# Shaping a nanobody against a thioredoxin

A tryptophan immediately precedes the catalytic cysteine pair of this thioredoxin from Eubacteriales, and its broad ring marks the site considered here. Every structure and every effect on binding described below is computed, not measured.

Target sequence: MKYLTITTETFQDVLDKADKPVLIDFWASWCGPCRMLGPVVEELAEKHSDKVIVGKVNVDEEPELAAKFNVMTIPTLIVFKDGQVTNTSVGVKTEQEILDLL

Starting nanobody (VHH), numbered sequentially: QVQLVESGGGLVQAGGSLRLSCAASGNLRNILIMGWYRQTPGSQRELVATIEVEGGDFAGNTNYVDSVKGRFTISGDNAKNTVYLQMSSLKPEDTAVYYCNLRKLNVEEGAVYLYWGQGTQVTVSS

A model of the two together, with the target as the first chain:
């Protein structure tokens, strides 16, 4: 697996140590569209590991992180550069649409 | 464009009962799940019970956290767009703010929207 499972406890360390953009997929197991996006994000993590760090946050397991970023819609992709949110996307996206967020 | 209003909270002695209500209004198309969560100070919000919408009615699968099984019952009234949590055999550890949650599919975006109520306090005294 080329993506990180991000928790409330590991979140800041992932951002602090990142030397490239961090793409985070906020998802839940009961979310049909999330299950459609998941494989796209996972494949992107494998194909583009030199360009992006990919992480996933399960909003049921990490409600504090979901609240921190006011995630009220899933799937939500958030891009971080230098610890700052630079882009956000809601809903199922293609690989190219995700790459365009970086 | 969905509003959720909880009611029915209050103070009750241990062993007692309360019935929470959550009335939904606004654009209520494509509801997948409604449910109840609870939160105590210093803790993360915990799922309590959910009910799935099946065939346009609150008749789908229900799910409960283990600590409330046999004591709490979730149900719905589709005509009133309202979901209920019947709480029986209440214990001091059930003390929390209870939040209603609604999960709605947006087909155009390929996304699920989460709506939350403001919460209602339940306090169970010993």
């Amino acid at each position: 697996m080329k993506y990180l499972t991000i928790t409330t406890e590991t979140f800041q360390d992932v951002l602090d140590k990142a030397d490239k953009p961090v793409l985070i997929d906020f998802w839940a197991s009961w979310c049909g569209p999330c299950r459609m996006l998941g494989p796209v994000v996972e494949e992107l993590a494998e194909k583009h590991s030199d360009k992006v760090i990919v992480g996933k946050v399960n909003v049921d397991e990490e409600p504090e992180l979901a609240a921190k970023f006011n995630v009220m819609t899933i799937p939500t992709l958030i891009v971080f550069k230098d610890g700052q949110v630079t882009n956000t996307s809601v809903g199922v996206k293609t690989e190219q649409e995700i790459l365009d967020l970086l | 464009q969905v509003q959720l209003v909880e009611s029915g909270g209050g103070l009750v002695q241990a062993g007692g009962s309360l019935r929470l209500s959550c009335a939904a209004s606004g654009n209520l198309r494509n509801i997948l799940i409604m449910g109840w969560y609870r939160q105590t100070p210093g803790s993360q919000r915990e799922l309590v019970a959910t009910i799935e919408v099946e065939g346009g009615d609150f008749a789908g699968n229900t799910n409960y956290v283990d600590s409330v099984k046999g004591r709490f019952t979730i149900s719905g009234d589709n005509a009133k767009n309202t979901v209920y949590l019947q709480m029986s055999s209440l214990k001091p550890e059930d003390t929390a703010v209870y939040y209603c949650n609604l999960r709605k599919l947006n087909v155009e975006e390929g996304a699920v929207y989460l709506y939350w109520g403001q919460g209602t306090q339940v306090t169970v005294s010993s």

CDR3 initially lies along the target's W30, C31 and P33, with backbone hydrogen bonds to its M72, I74 and V92. Framework Q44 meets the target's P63 and E64. Each variant mutates the incumbent, the best binder so far, in CDR3 unless otherwise stated.

## 1. L105->Y

L105 rests against the target's P33. Provided tyrosine is present, the predicted hold loosens sharply. No reliable pose emerges, perhaps because the loop in this setting cannot accommodate the ring.

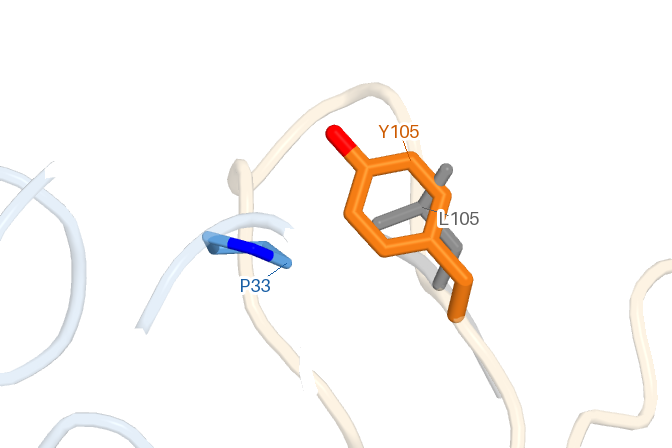
L105->Y beside P33, with the old side chain gray, the new one orange and the target blue. Only one of the repeated predictions is pictured each time, with dashes for its possible hydrogen bonds; only those that persist from model to model count as bonds in the text.

## 2. E109->D/V112->L/Y113->A

E109 bonds through its backbone to the target's V92, and Y113 touches T73. V112 nestles against the target's W30, C31 and P33, with a backbone bond to I74. Predicted binding deteriorates greatly. The complex is uncertain; crowding at 112 is plausible but not isolated.

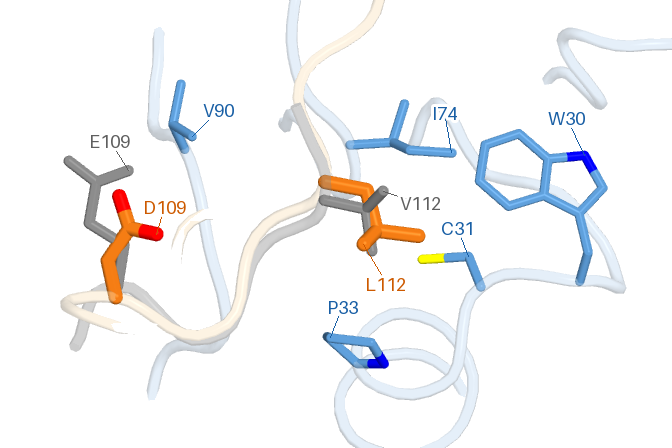
V112->L/E109->D near the target's W30, P33, I74 and V90.

## 3. A111->V/Y113->S/L114->I

A111 grazes the target around T73 and P75, Y113 touches T73, and L114 lies against W30 and M72, bonding to the M72 backbone. The computed verdict is impairment. V111 meets the target's T73 and I114 adds I74, while S113 scarcely makes contact. R103 gains a salt bridge to the target's D60, but G110 loses its backbone bond to V92, suggesting that added branching displaces the loop.

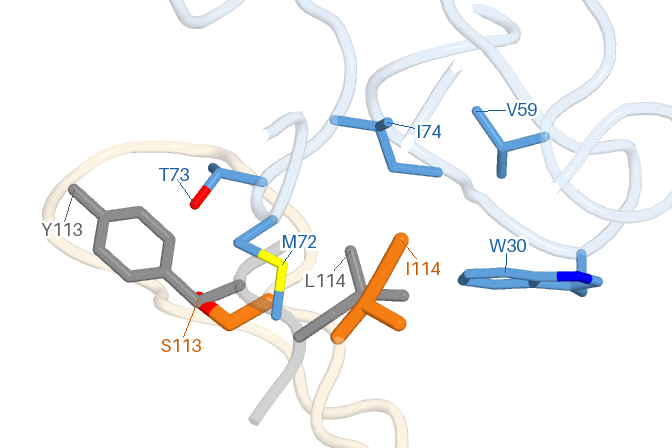
L114->I/Y113->S near the target's W30, M72, T73 and I74.

## 4. M34->V/G110->N

M34, in CDR1, makes no lasting contact; G110 bonds to the backbone of the target's V92. With both mutations, the modelled hold is about the same, and the incumbent stays. N110 keeps the bond and adds packing against the target's P33 and V92, so there appears to be room for a side chain.

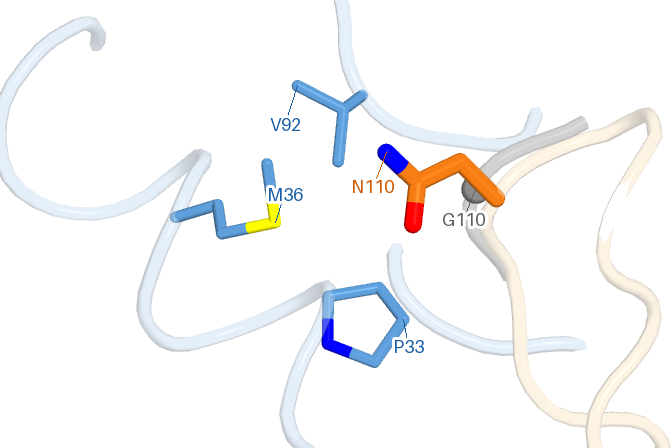
G110->N beside the target's P33, M36 and V92.

## 5. V112->M

V112 sits against the target's W30, C31 and P33 and bonds to I74. Predicted binding deteriorates severely with methionine. No dependable pose remains, suggesting that a compact side chain suits this recess better than a long one.

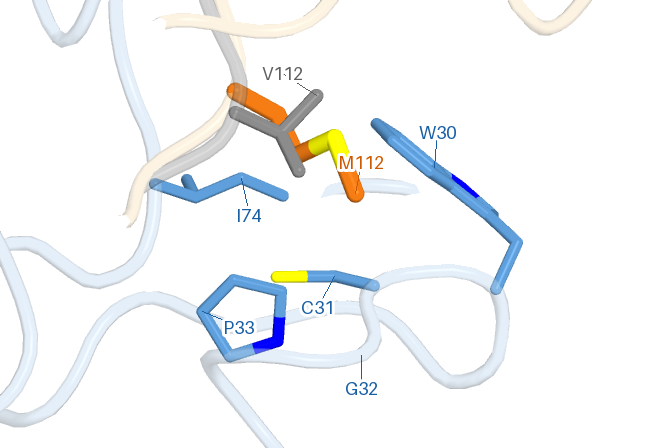
V112->M among the target's W30, C31, P33 and I74.

## 6. E109->G/V112->F/Y113->D

These positions meet the target's V92, the recess beside W30, and T73, respectively. If all are mutated, the predicted verdict is severe impairment. The pose is unresolved. Phenylalanine may overfill the recess, although glycine's flexibility or aspartate's charge could contribute.

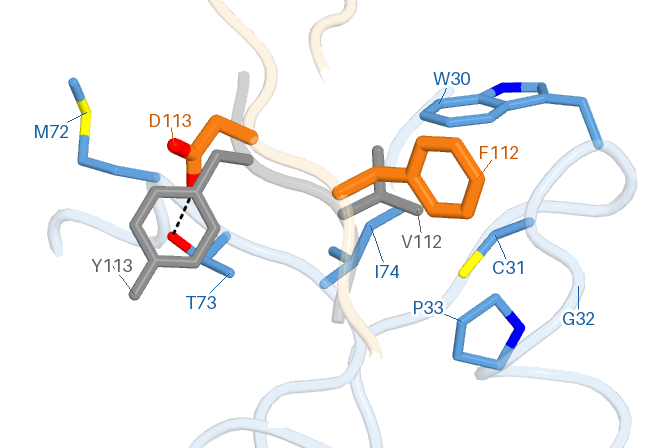
V112->F/Y113->D near the target's W30, P33, T73 and I74.

## 7. R103->E/L114->Y

Both original residues lean on the target's W30, and L114 also engages M72. With this pair, the expected hold loosens greatly. No credible pose is found. Glutamate near the target's acidic D60 and a bulky ring at 114 are both possible causes.

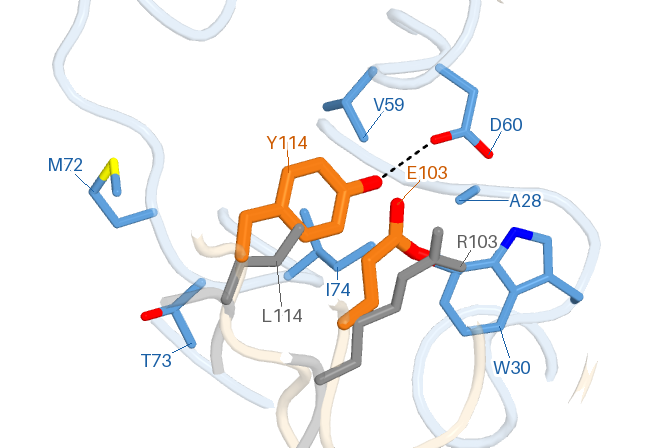
L114->Y/R103->E near the target's W30, D60 and M72.

## 8. R103->M/L105->F/A111->E

R103 touches the target's W30 and L105 its P33, while A111 skims I74, P75 and their neighbours. Modelled binding deteriorates markedly. Placement is uncertain; glutamate at 111 might bring charge against a largely nonpolar surface, but its effect cannot be separated.

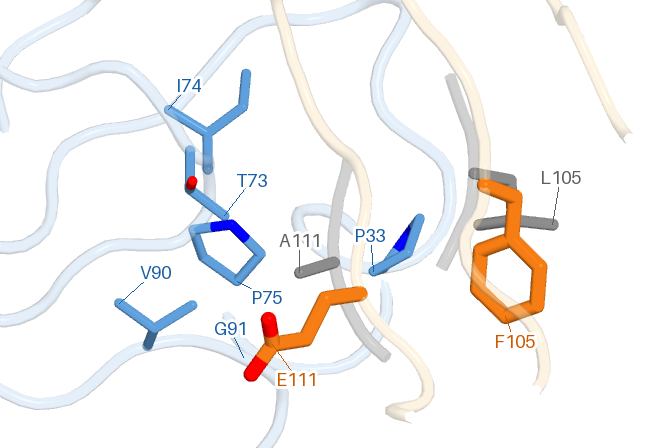
A111->E/L105->F laid onto the earlier pose, near the target's P33, I74, P75 and V90.

## 9. R103->A/G110->N

R103 lies against the target's W30, and G110 bonds to V92. The predicted verdict is improvement, and this becomes the incumbent. A103 still touches the target's W30, while N110 meets P33 without the V92 bond. Framework Y37 gains a hydrogen bond to the target's D60 and packing on P63; Q44 trades P63 for T8, and L114 leaves W30. Since G110->N was neutral alongside M34->V, the smaller residue at 103 may help the binder settle differently.

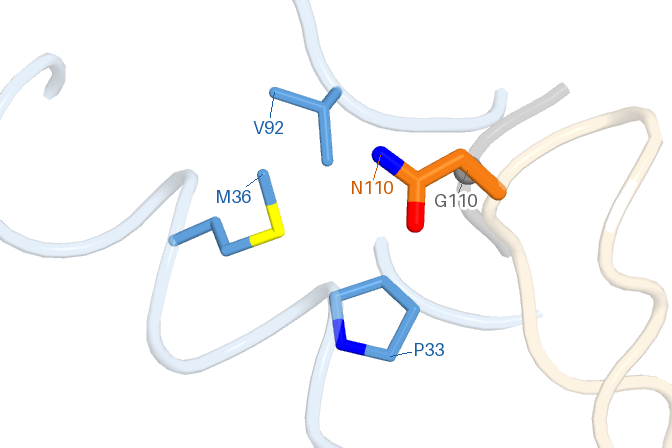
G110->N near the target's P33, M36 and V92.

## 10. L105->V

L105 contacts the target's P33. Provided valine replaces it, the predicted hold loosens. Valine seems too short to reach the proline steadily, a loss not offset by new contacts from Q44 to the target's E9 and N110 to V92.

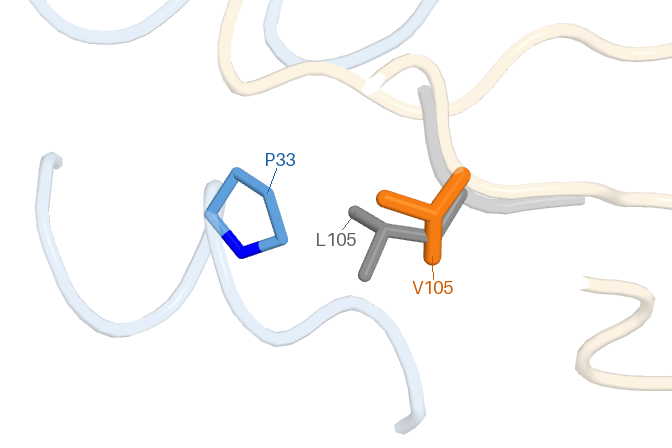
L105->V beside the target's P33.

## 11. Y113->L

Y113 rests on the target's T73. Computed binding remains comparable, leaving the incumbent in place. Leucine makes the same contact, so tyrosine's ring and hydroxyl appear dispensable.

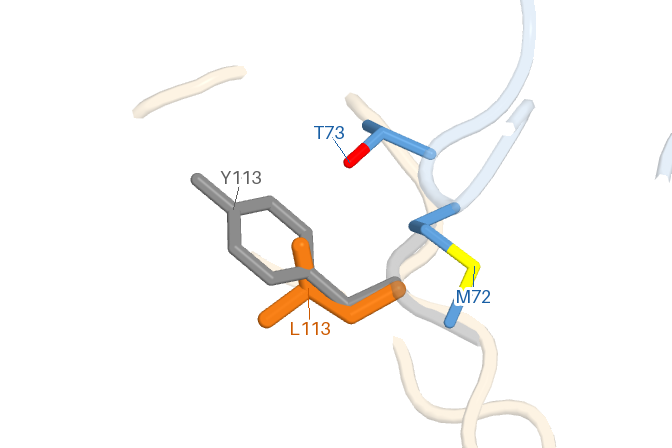
Y113->L beside the target's M72 and T73.

## 12. E52->N

E52, in CDR2, only brushes the target's W30. If asparagine is introduced, the predicted verdict is impairment. N52 has no steady contact, and framework L47 leaves the target's D60, although Q44 gains E9 and N110 gains V92. Glutamate may help position the binder indirectly.

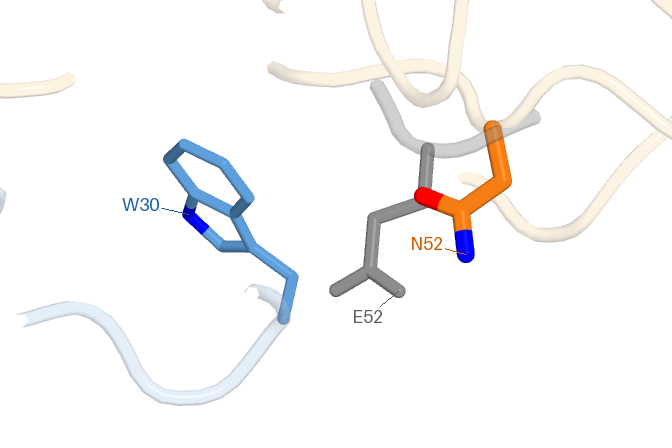
E52->N near the target's W30.

## 13. Y113->H

Y113 packs against the target's T73. With histidine, the modelled hold tightens, giving a new incumbent. H113 only skims the target's M72 and T73, so contacts do not explain the gain; a smaller polar ring may simply suit this edge.

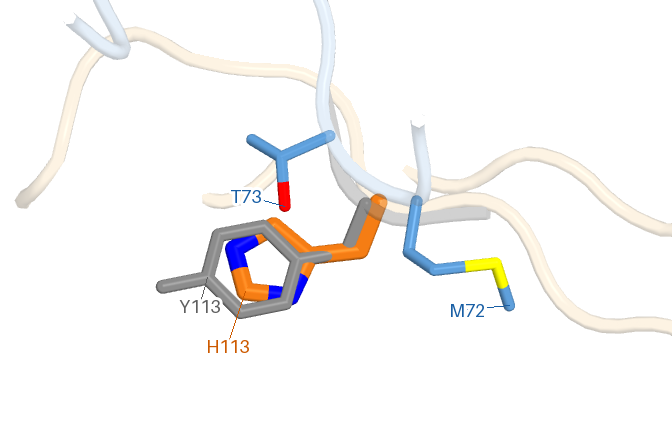
Y113->H beside the target's M72 and T73.

## 14. L105->Y

L105 still touches the target's P33, now in a binder carrying A103, N110 and H113. Predicted binding remains comparable, and leucine is kept. Y105 rests on the proline, while H113 and L114 pack against the target's T73 and W30, respectively. The contrast with variant 1 suggests that tolerance for the ring depends on the surrounding loop.

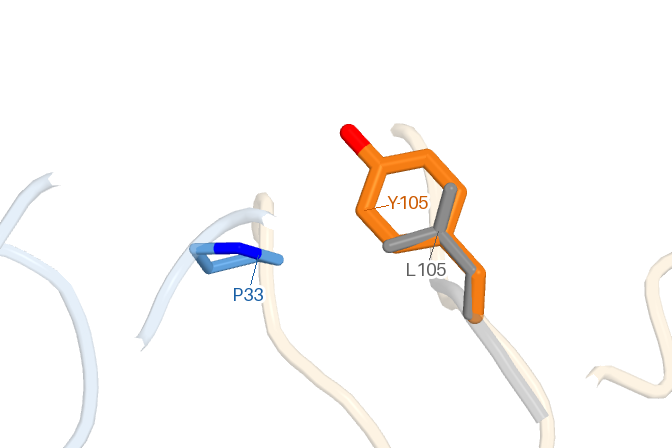
L105->Y against the target's P33.

## 15. D57->R/E109->L

Neither D57, in CDR2, nor E109 now contacts the target steadily. The computed verdict for the pair is impairment. R57 stays clear and L109 grazes the target's G91 and V92, while N110 packs on V92 and H113 hydrogen-bonds to T73. These gains leave the decline unexplained.

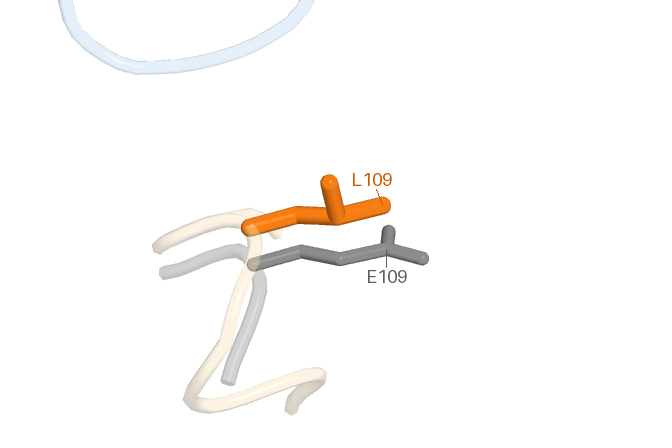
E109->L, with no target residue close enough to draw.

## 16. I33->Y/V112->M/H113->N

The binder's I33, in CDR1, touches the target's W30; V112 fills the adjoining recess, and H113 skims M72 and T73. With these mutations, the expected hold loosens. Y33 hydrogen-bonds to the target's W30 and N113 to T73. M112 keeps the backbone bond to the target's I74 but no longer packs against it, and framework contacts shift. Poorer fit at 112 would agree with variant 5.

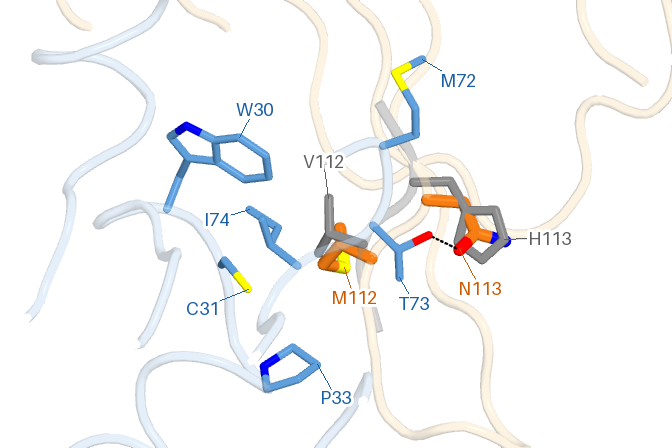
V112->M/H113->N near the target's W30, P33, T73 and I74.

## 17. I33->V/N110->L/L114->R

I33 meets the target's W30, N110 its P33, and L114 its M72. Predicted binding deteriorates. V33 retains its contact, L110 shifts to the target's V92, and R114 keeps M72 while reaching V59 and the backbone of V71. Placing charge among nonpolar residues may cost more than these contacts return, though no mutation is isolated.

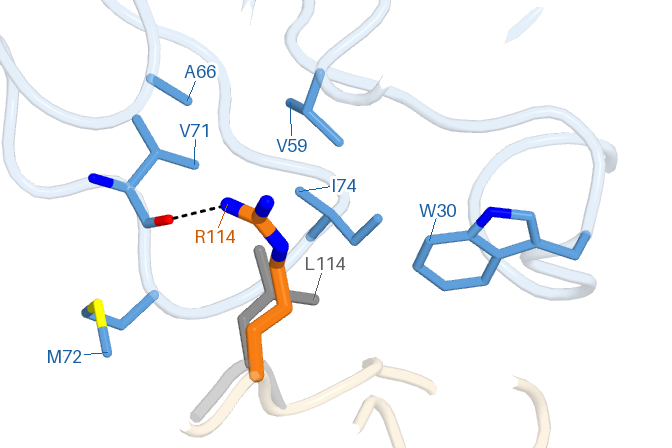
L114->R near the target's W30, V59, V71 and M72.

## 18. I33->S/A103->R/E109->L

I33 and A103 both touch the target's W30, while E109 has no steady partner. The predicted verdict is improvement, and the variant becomes the incumbent. S33 withdraws from the target's W30, R103 lies against it, and L109 grazes V90 to V92. N110 gains packing and a backbone bond to the target's V92, and Q44 returns to P63 as other framework contacts lapse. Serine may make room for arginine, but the credit belongs to the combination.

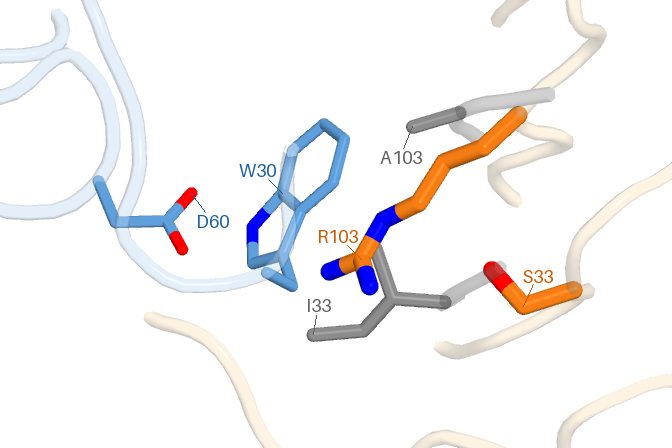
A103->R/I33->S near the target's W30 and D60.

## What the target wants from a binder

Variant 18 is the best overall, with a confidently modelled interface and predicted binding far better than at the start. It carries I33->S/E109->L/G110->N/Y113->H, with R103 restored.

Final sequence: QVQLVESGGGLVQAGGSLRLSCAASGNLRNILSMGWYRQTPGSQRELVATIEVEGGDFAGNTNYVDSVKGRFTISGDNAKNTVYLQMSSLKPEDTAVYYCNLRKLNVELNAVHLYWGQGTQVTVSS

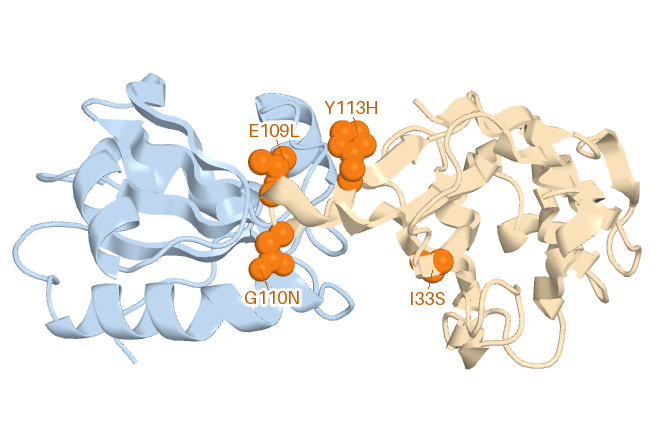
The final complex, with the target pale blue, the binder pale orange and side chains that differ from the start as orange spheres.

The predictions favor a CDR3 whose backbone pairs with the target's V92, I74 and M72 through positions 110, 112 and 114. Compact valine suits 112, against the target's W30, C31 and P33, while L114 and R103 flank the tryptophan. Asparagine fits at 110, and histidine at 113 ultimately hydrogen-bonds to the target's T73 and the backbone of M72. Framework Y37 and Q44 add hydrogen bonds to the target's D60 and the backbone of E64.

The predictions disfavor enlarging V112, shortening L105 to valine and replacing E52 with asparagine. Every variant altering A111 or L114 also fares worse, though always with other mutations. Choices at 103, 105 and 109 appear to depend on context, and added contacts alone do not ensure better predicted binding.